Nanobody variants against a Bacillales 8-oxo-dGTP diphosphatase

The site on this 8-oxo-dGTP diphosphatase from Bacillales posed a mixed chemical problem. Aromatic side chains that could be shielded from water lay among charged residues and backbone groups that need water or another hydrogen-bond partner, all spread over helices, strands and loops. The structures and binding effects described here were all computed, and none was measured.

Target sequence: MQRVTNCILKHQNHILLLQKPSKGWYAMPGGKMEQGENIKESVIREFKEETGLYLMEPKLRGVFTMVKKEQYSLEKEWMMYTFFCDCFEGELLEQSKEGKLKWIPVEEVSNLPTAPSDKFIHQHLLHRQAILYGTFEYGADYQLTDYRFN

Starting nanobody sequence: EVQLVESGGGVVQPGGSLRLSCAASGFWGRKAPTYWYRQAAGIERELIAAINHKHSPFYVDSVKGRFTISRDNSENTMYLQMNSLRAEDTGLYYCARFFPDDKFSLGDPFGIFSWGQGTLVTVSS

Structure prediction before any mutation:
């Protein structure tokens, strides 16, 4: 089972997002969990690798089962653990190998080109402190066909 | 080509009610969620509600308890019932859907959100 960790870092009413190079899509910095890591170790490592910033006390705010329908009735499934943080050390990298790092005003985030599941995730992380449990399902056509929250 | 058309906006007093509609022409993908956004003057559009094909709603805090989203899958239509309206609810209301690209990377599907033209809601005494 693949496991992914990512984080919203908030500072001065802005969040740090990674703008992907192909079509300008925005994503939360993060990546694949490595063997033997716990999810907090993973997000701190991935965030530092992508941004240069060390997250101080990131808080878990989302636990998501991600499902993608494939052709011929196959499915791909992974877990995504999403953290919130508002304290960091270090200096932001001038360039990330994954794209451009940008501080985005909180009020502009919902208007950005992102994955459809991120619309729900950003809304929760920016306004709630509880852990959101969810399932997101994408069809073979890449449409977000279902979401469920607890 | 798919077009989204919002309707039902108007002028209403505080405490009043309005019902917005969003109709899609063309093929919309019956299982895709549908979204409502609003835009107040001088502010970027903000997500306020969504509903999936199984009729499960999502609301942001500022509208929860006052707004009710629903959809009619057979007619490709979504509705937003707005009750207990306040002055801060004034703005352009847009429905939206996600139009995916044929690419997928690390759980991040690529695509474009498509918007209607918006319907104006004005809450004033």
């Amino acid at each position: 089972m693949q496991r992914v960790t990512n984080c919203i870092l908030k500072h001065q009413n802005h969040i740090l997002l990674l703008q992907k190079p192909s079509k300008g899509w925005y994503a939360m910095p993060g990546g694949k969990m490595e063997q033997g890591e716990n999810i907090k170790e993973s997000v701190i490592r991935e965030f530092k690798e992508e941004t240069g910033l060390y997250l101080m006390e990131p808080k878990l705010r989302g636990v998501f089962t991600m499902v993608k329908k494939e052709q011929y009735s196959l499915e791909k499934e992974w877990m995504m653990y999403t953290f919130f943080c508002d304290c960091f050390e270090g200096e932001l990298l001038e360039q990330s190998k994954e794209g451009k790092l940008k501080w985005i005003p909180v009020e502009e985030v919902s208007n950005l080109p992102t994955a459809p599941s991120d619309k729900f995730i950003h809304q929760h992380l920016l306004h709630r402190q509880a852990i959101l449990y969810g399932t997101f399902e994408y069809g073979a056509d890449y449409q977000l066909t279902d979401y469920r929250f607890n | 080509e798919v077009q989204l058309v919002e309707s039902g906006g108007g002028v209403v007093q505080p405490g009043g009610s309005l019902r917005l509609s969003c109709a899609a022409s063309g093929f919309w993908g019956r299982k895709a969620p549908t979204y409502w956004y609003r835009q107040a003057a001088g502010i970027e559009r903000e997500l306020i509600a969504a509903i999936n094909h199984k009729h499960s709603p999502f609301y942001v805090d500022s509208v929860k308890g006052r707004f009710t989203i629903s959809r009619d899958n057979s007619e490709n239509t979504m509705y937003l019932q707005m009750n207990s309206l306040r002055a801060e609810d004034t703005g352009l209301y847009y429905c939206a859907r996600f139009f995916p690209d044929d690419k997928f990377s690390l759980g991040d599907p690529f695509g474009i959100f498509s918007w209607g033209q918006g319907t104006l809601v004005t809450v004033s005494s």

Residues are numbered sequentially along each chain, not by an antibody scheme. Each design was made by editing the reference, the best nanobody up to that point, and was compared with it. The starting sequence was the first reference.

G107→Y + G111→A added side chains to two CDR3 glycines, neither in steady contact with the target. Predicted binding was greatly reduced, and the nanobody could not be placed reliably. Glycine permits backbone turns that other residues resist, so the loop may have lost its shape, though either edit could have been responsible.

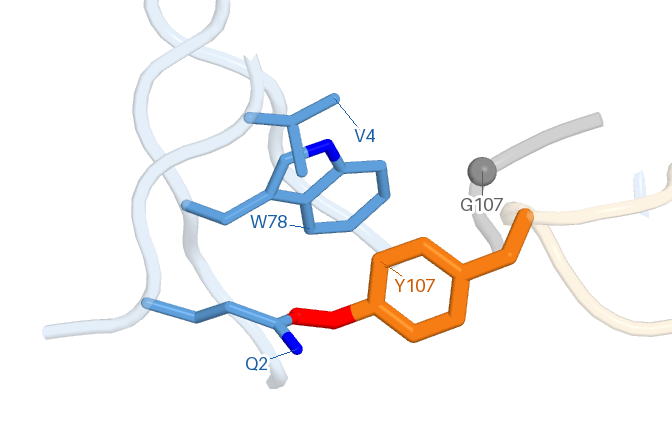
G107→Y near target Q2, V4 and W78, with the old side chain gray, the new one orange and target residues blue. These views use one predicted model apiece and draw its polar contacts as dashes; a bond that most other predictions lack is treated as absent in the text.

H53→K replaced a CDR2 histidine that hydrogen-bonded to the backbone of target T145 and rested against D146. The edit was predicted to impair binding severely, leaving no dependable model of the complex. A positive charge near an aspartate apparently could not substitute for the fit of the ring.

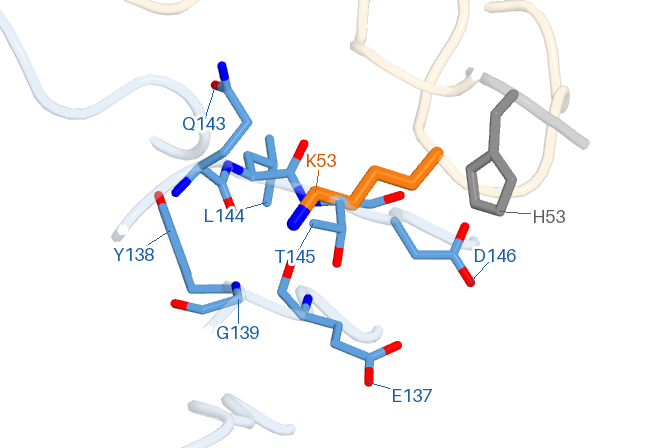
H53→K, laid onto the reference pose, near target E137, T145 and D146.

In S56→N + G111→A, the CDR2 serine had formed a backbone hydrogen bond with target Y147, while the glycine had no lasting partner. The pair was predicted to destabilize the complex strongly. Its binding geometry was uncertain, and the effects of the two edits could not be separated.

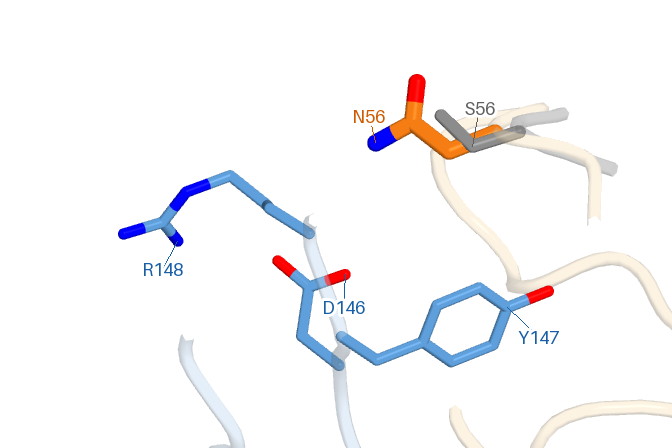
S56→N beside target D146, Y147 and R148.

H53→R put arginine in place of the histidine that met target T145 and D146. Predicted binding was sharply reduced, with no trustworthy pose. Since lysine behaved similarly, the position probably suited a compact ring better than a long, flexible cation.

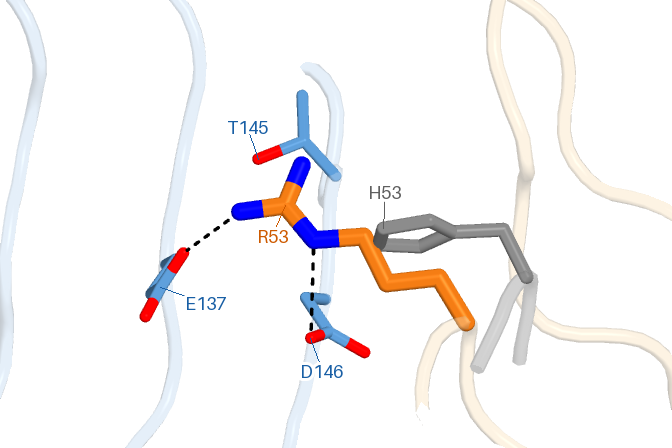
H53→R with target E137, T145 and D146.

F113→L changed a CDR3 phenylalanine lying against target P116 and K119. This was predicted to impair binding, and the leucine's contacts could not be established. A flat ring may cover the proline and the hydrocarbon stem of the lysine better than a smaller, branched side chain.

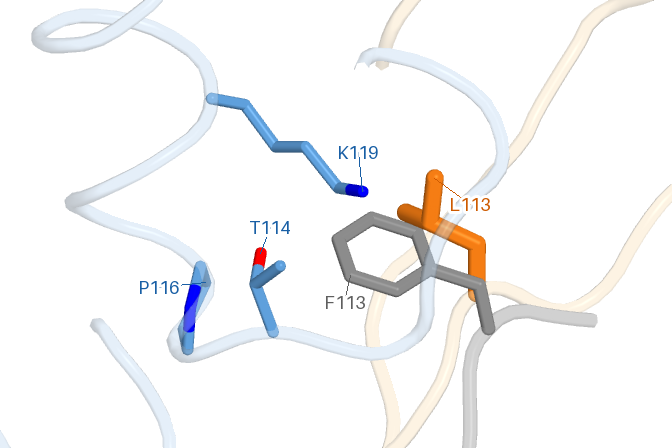
F113→L near target T114, P116 and K119.

N52→D altered a CDR2 asparagine that hydrogen-bonded to target D146 and Y147 and also packed against Y147. The design was predicted to destabilize the complex and gave no clear binding arrangement. Aspartate lacks the amide's hydrogen-bond donor and would bring negative charge next to target D146, both plausible costs.

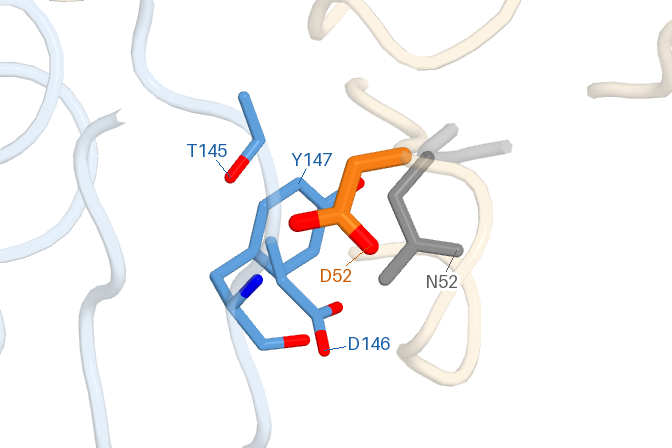
N52→D, laid onto the reference pose, beside target T145, D146 and Y147.

F58→L + F104→T removed two rings, one in CDR2 that touched target F120, Q123 and F149, and one in CDR3 that touched target Y142. Predicted binding was reduced, and the nanobody's placement was uncertain. Lost aromatic packing was a possible cause, but neither edit could be blamed alone.

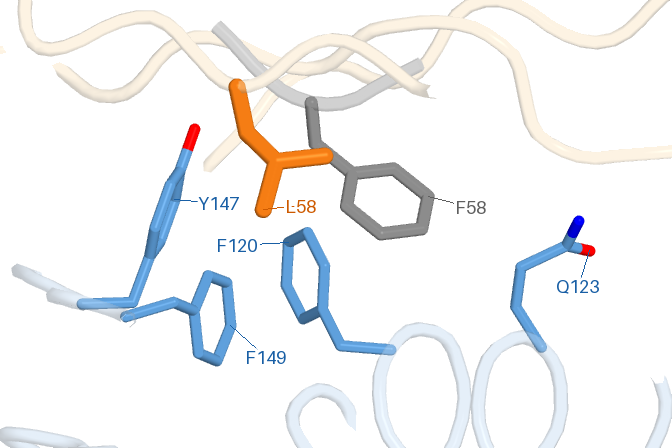
F58→L among target F120, Q123, Y147 and F149.

F104→G deleted the side chain that lay against target Y142. This was predicted to improve binding greatly, and the design became the reference. The glycine only grazed target K23 and Y142, so its own contacts did not explain the gain. Less bulk or a freer backbone may have let CDR3 settle more favorably.

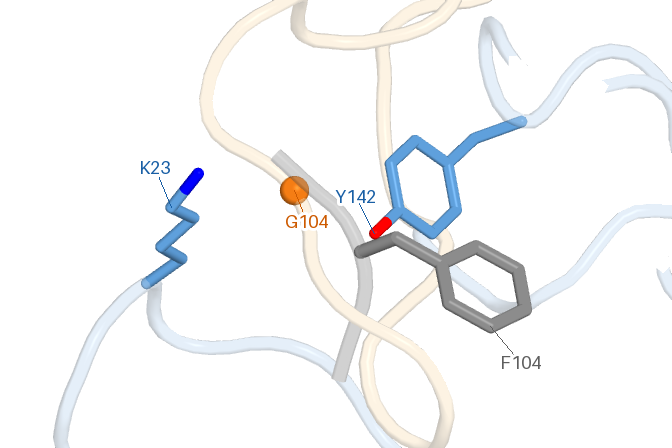
F104→G near target K23 and Y142, with the old binder laid onto the new pose.

F58→W enlarged the ring that now sat among target F120, Q123, Y147 and F149. A large reduction in binding was predicted, and no reliable pose emerged. Tryptophan was probably too big for this largely aromatic patch. The earlier leucine design was also consistent with a preference for phenylalanine, although it carried a second edit.

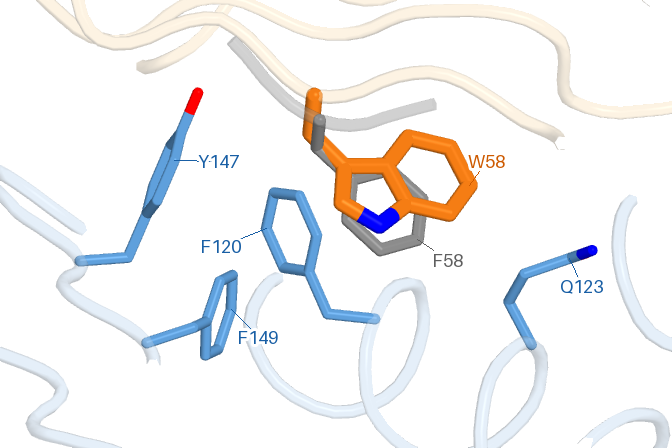
F58→W among target F120, Q123, Y147 and F149.

G111→A, on its own, added a methyl group where the reference brushed target W25. It was predicted to destabilize the complex severely, and the interface could not be modelled with confidence. The position seemed to need glycine's small size or backbone freedom. This edit may therefore have contributed to the losses in both earlier pairs that contained it.

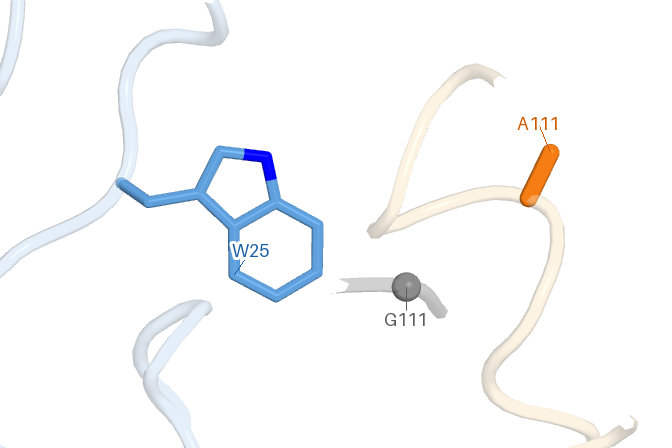
G111→A, laid onto the reference pose, beside target W25.

A32→G + N52→S shortened a CDR1 alanine that touched target Q143 and the asparagine that bonded to target D146 and Y147. Predicted binding was improved, and both edits joined F104→G in the reference. G32 made only light contact with target Q143 and L144, while S52 kept hydrogen bonds to D146 and Y147, though not the asparagine's bond to the Y147 backbone.

Elsewhere, binder Y35 gained a hydrogen bond to the backbone of target P116 and contact with K119, and binder K54 moved its salt bridge from target D146 to E137. Binder P33 lost contact with target Y147, and binder H53 lost its bond to target T145. Unlike aspartate, serine remains a neutral donor, which may suit the acidic neighbor, but the gain belonged to the pair.

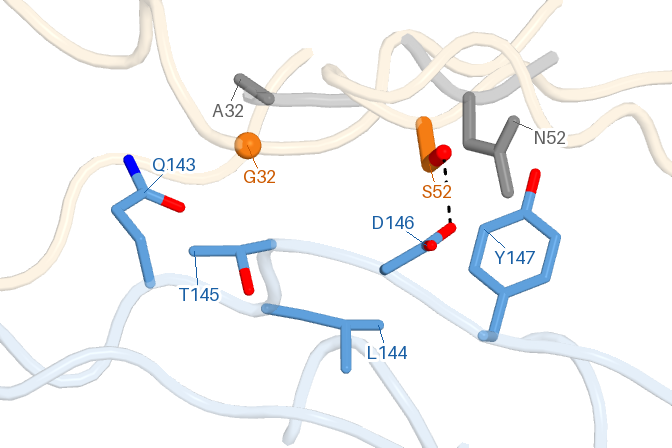
A32→G + N52→S along target Q143 through Y147.

L106→Y exchanged a CDR3 leucine that packed against target K68, W78 and Y138. Predicted binding was essentially unchanged, and leucine was kept. The tyrosine found no steady partner and the nanobody shifted, bringing binder L47 against target F120 and Q123 while binder Y37 lost a hydrogen bond to target S110. Such gains and losses may have offset each other.

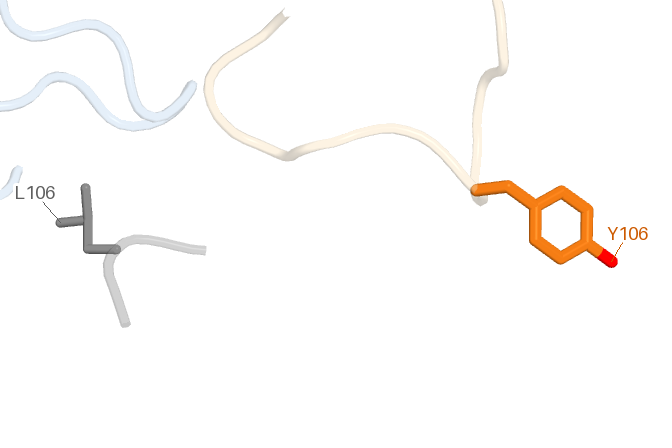
L106→Y, with the old binder laid onto the new pose and no target residue close enough to draw.

Y35→V + P109→R replaced the CDR1 tyrosine that bonded to target P116 and covered K119 and F120, along with a CDR3 proline resting on target W25 and A115. Together they were predicted to impair binding heavily. Valine made no lasting contact, arginine only skimmed W25, and binder R45 lost its hydrogen bond to target N111. Packing was thus lost at both positions, and either could have driven the result.

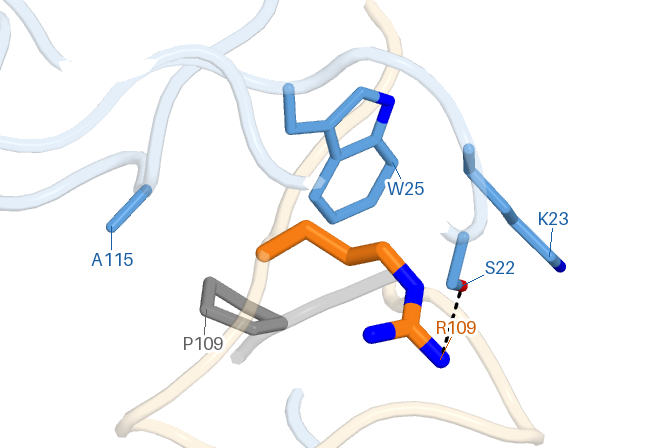
P109→R near target S22, K23, W25 and A115.

P33→V changed a CDR1 proline in contact with target L144. The edit was predicted to stabilize the complex and was carried into the reference. Valine packed against both L144 and Y147 and formed a backbone-to-backbone hydrogen bond with L144. Proline has no backbone NH, so supplying one likely allowed better pairing with the target chain. Binder H53 also gained a backbone bond to target T145, and binder P100 reached target D141, while binder I51 and S52 lost their backbone bonds to Y147.

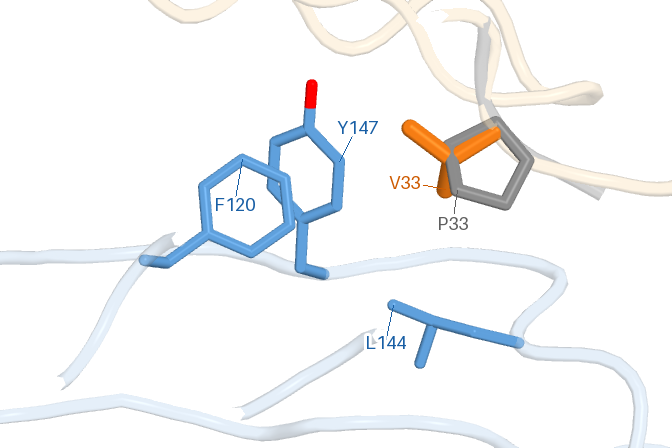
P33→V with target F120, L144 and Y147.

F110→Q put an amide in place of a CDR3 ring that lay on target S22 and K23. Predicted binding was about the same, and the reference stood. Glutamine hydrogen-bonded to S22, suggesting that a polar contact could make up for ring packing on this loop.

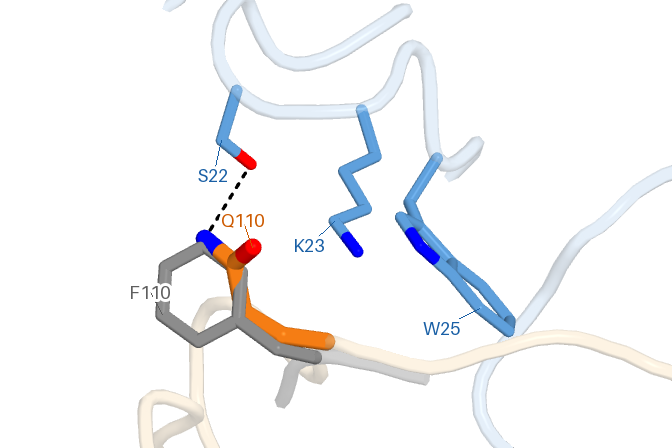
F110→Q beside target S22, K23 and W25.

P100→L replaced a CDR3 proline nestled against target D141, Y142 and Q143. Predicted binding was reduced, so the proline stayed. Leucine touched only D141, and the compact, rigid ring had probably followed this target loop more closely.

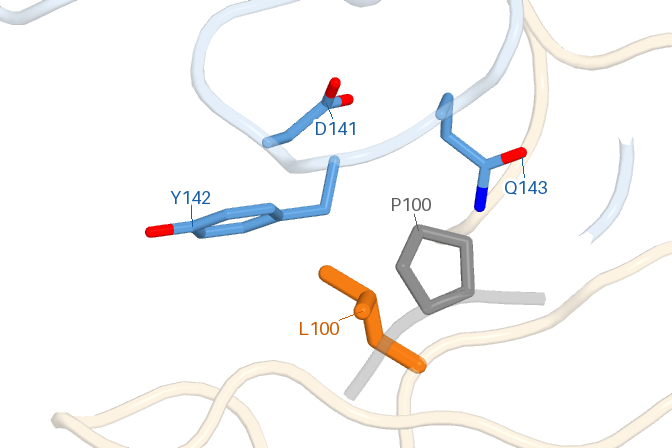
P100→L with target D141, Y142 and Q143.

The best design overall carried A32→G + P33→V + N52→S + F104→G. Its predicted binding was greatly improved over the start, and its interface was modelled with confidence.

Final nanobody sequence: EVQLVESGGGVVQPGGSLRLSCAASGFWGRKGVTYWYRQAAGIERELIAAISHKHSPFYVDSVKGRFTISRDNSENTMYLQMNSLRAEDTGLYYCARFFPDDKGSLGDPFGIFSWGQGTLVTVSS

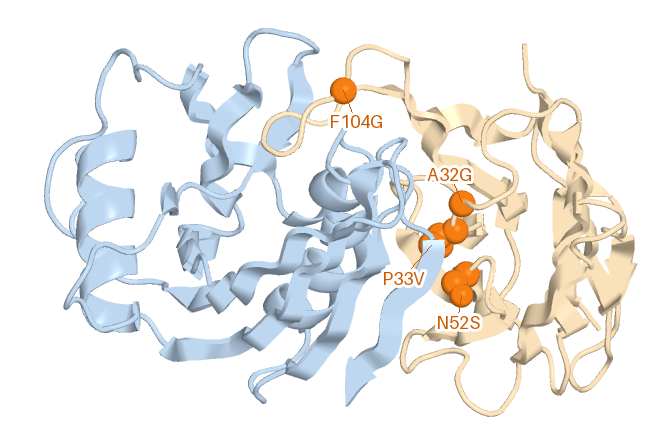
The whole final complex, with the target pale blue, the binder pale orange and side chains that differ from the start as orange spheres.

The predictions favored a binder that followed target L144 through Y147 with hydrogen bonds. That meant valine, with its free backbone NH, at binder position 33, histidine at 53, and small neutral donors near target D146 at 52 and 56, although serine at 52 was assessed only alongside glycine at 32. On the target helix, they favored aromatic cover: binder Y35 and F113 around P116 and K119, and binder F58 where F120 and Q123 met Y147 and F149. Framework contacts from Y37, R45 and D61 to target S110, N111 and R128 were present but never varied.

In CDR3, the predictions favored glycine at 104 and 111 and proline at 100, with P109 retained against target W25, while 106 tolerated tyrosine and 110 glutamine. They argued against negative charge at 52, long cations at 53, tryptophan at 58, leucine at 100 or 113, the joint loss of Y35 and P109, and even a methyl group at 111.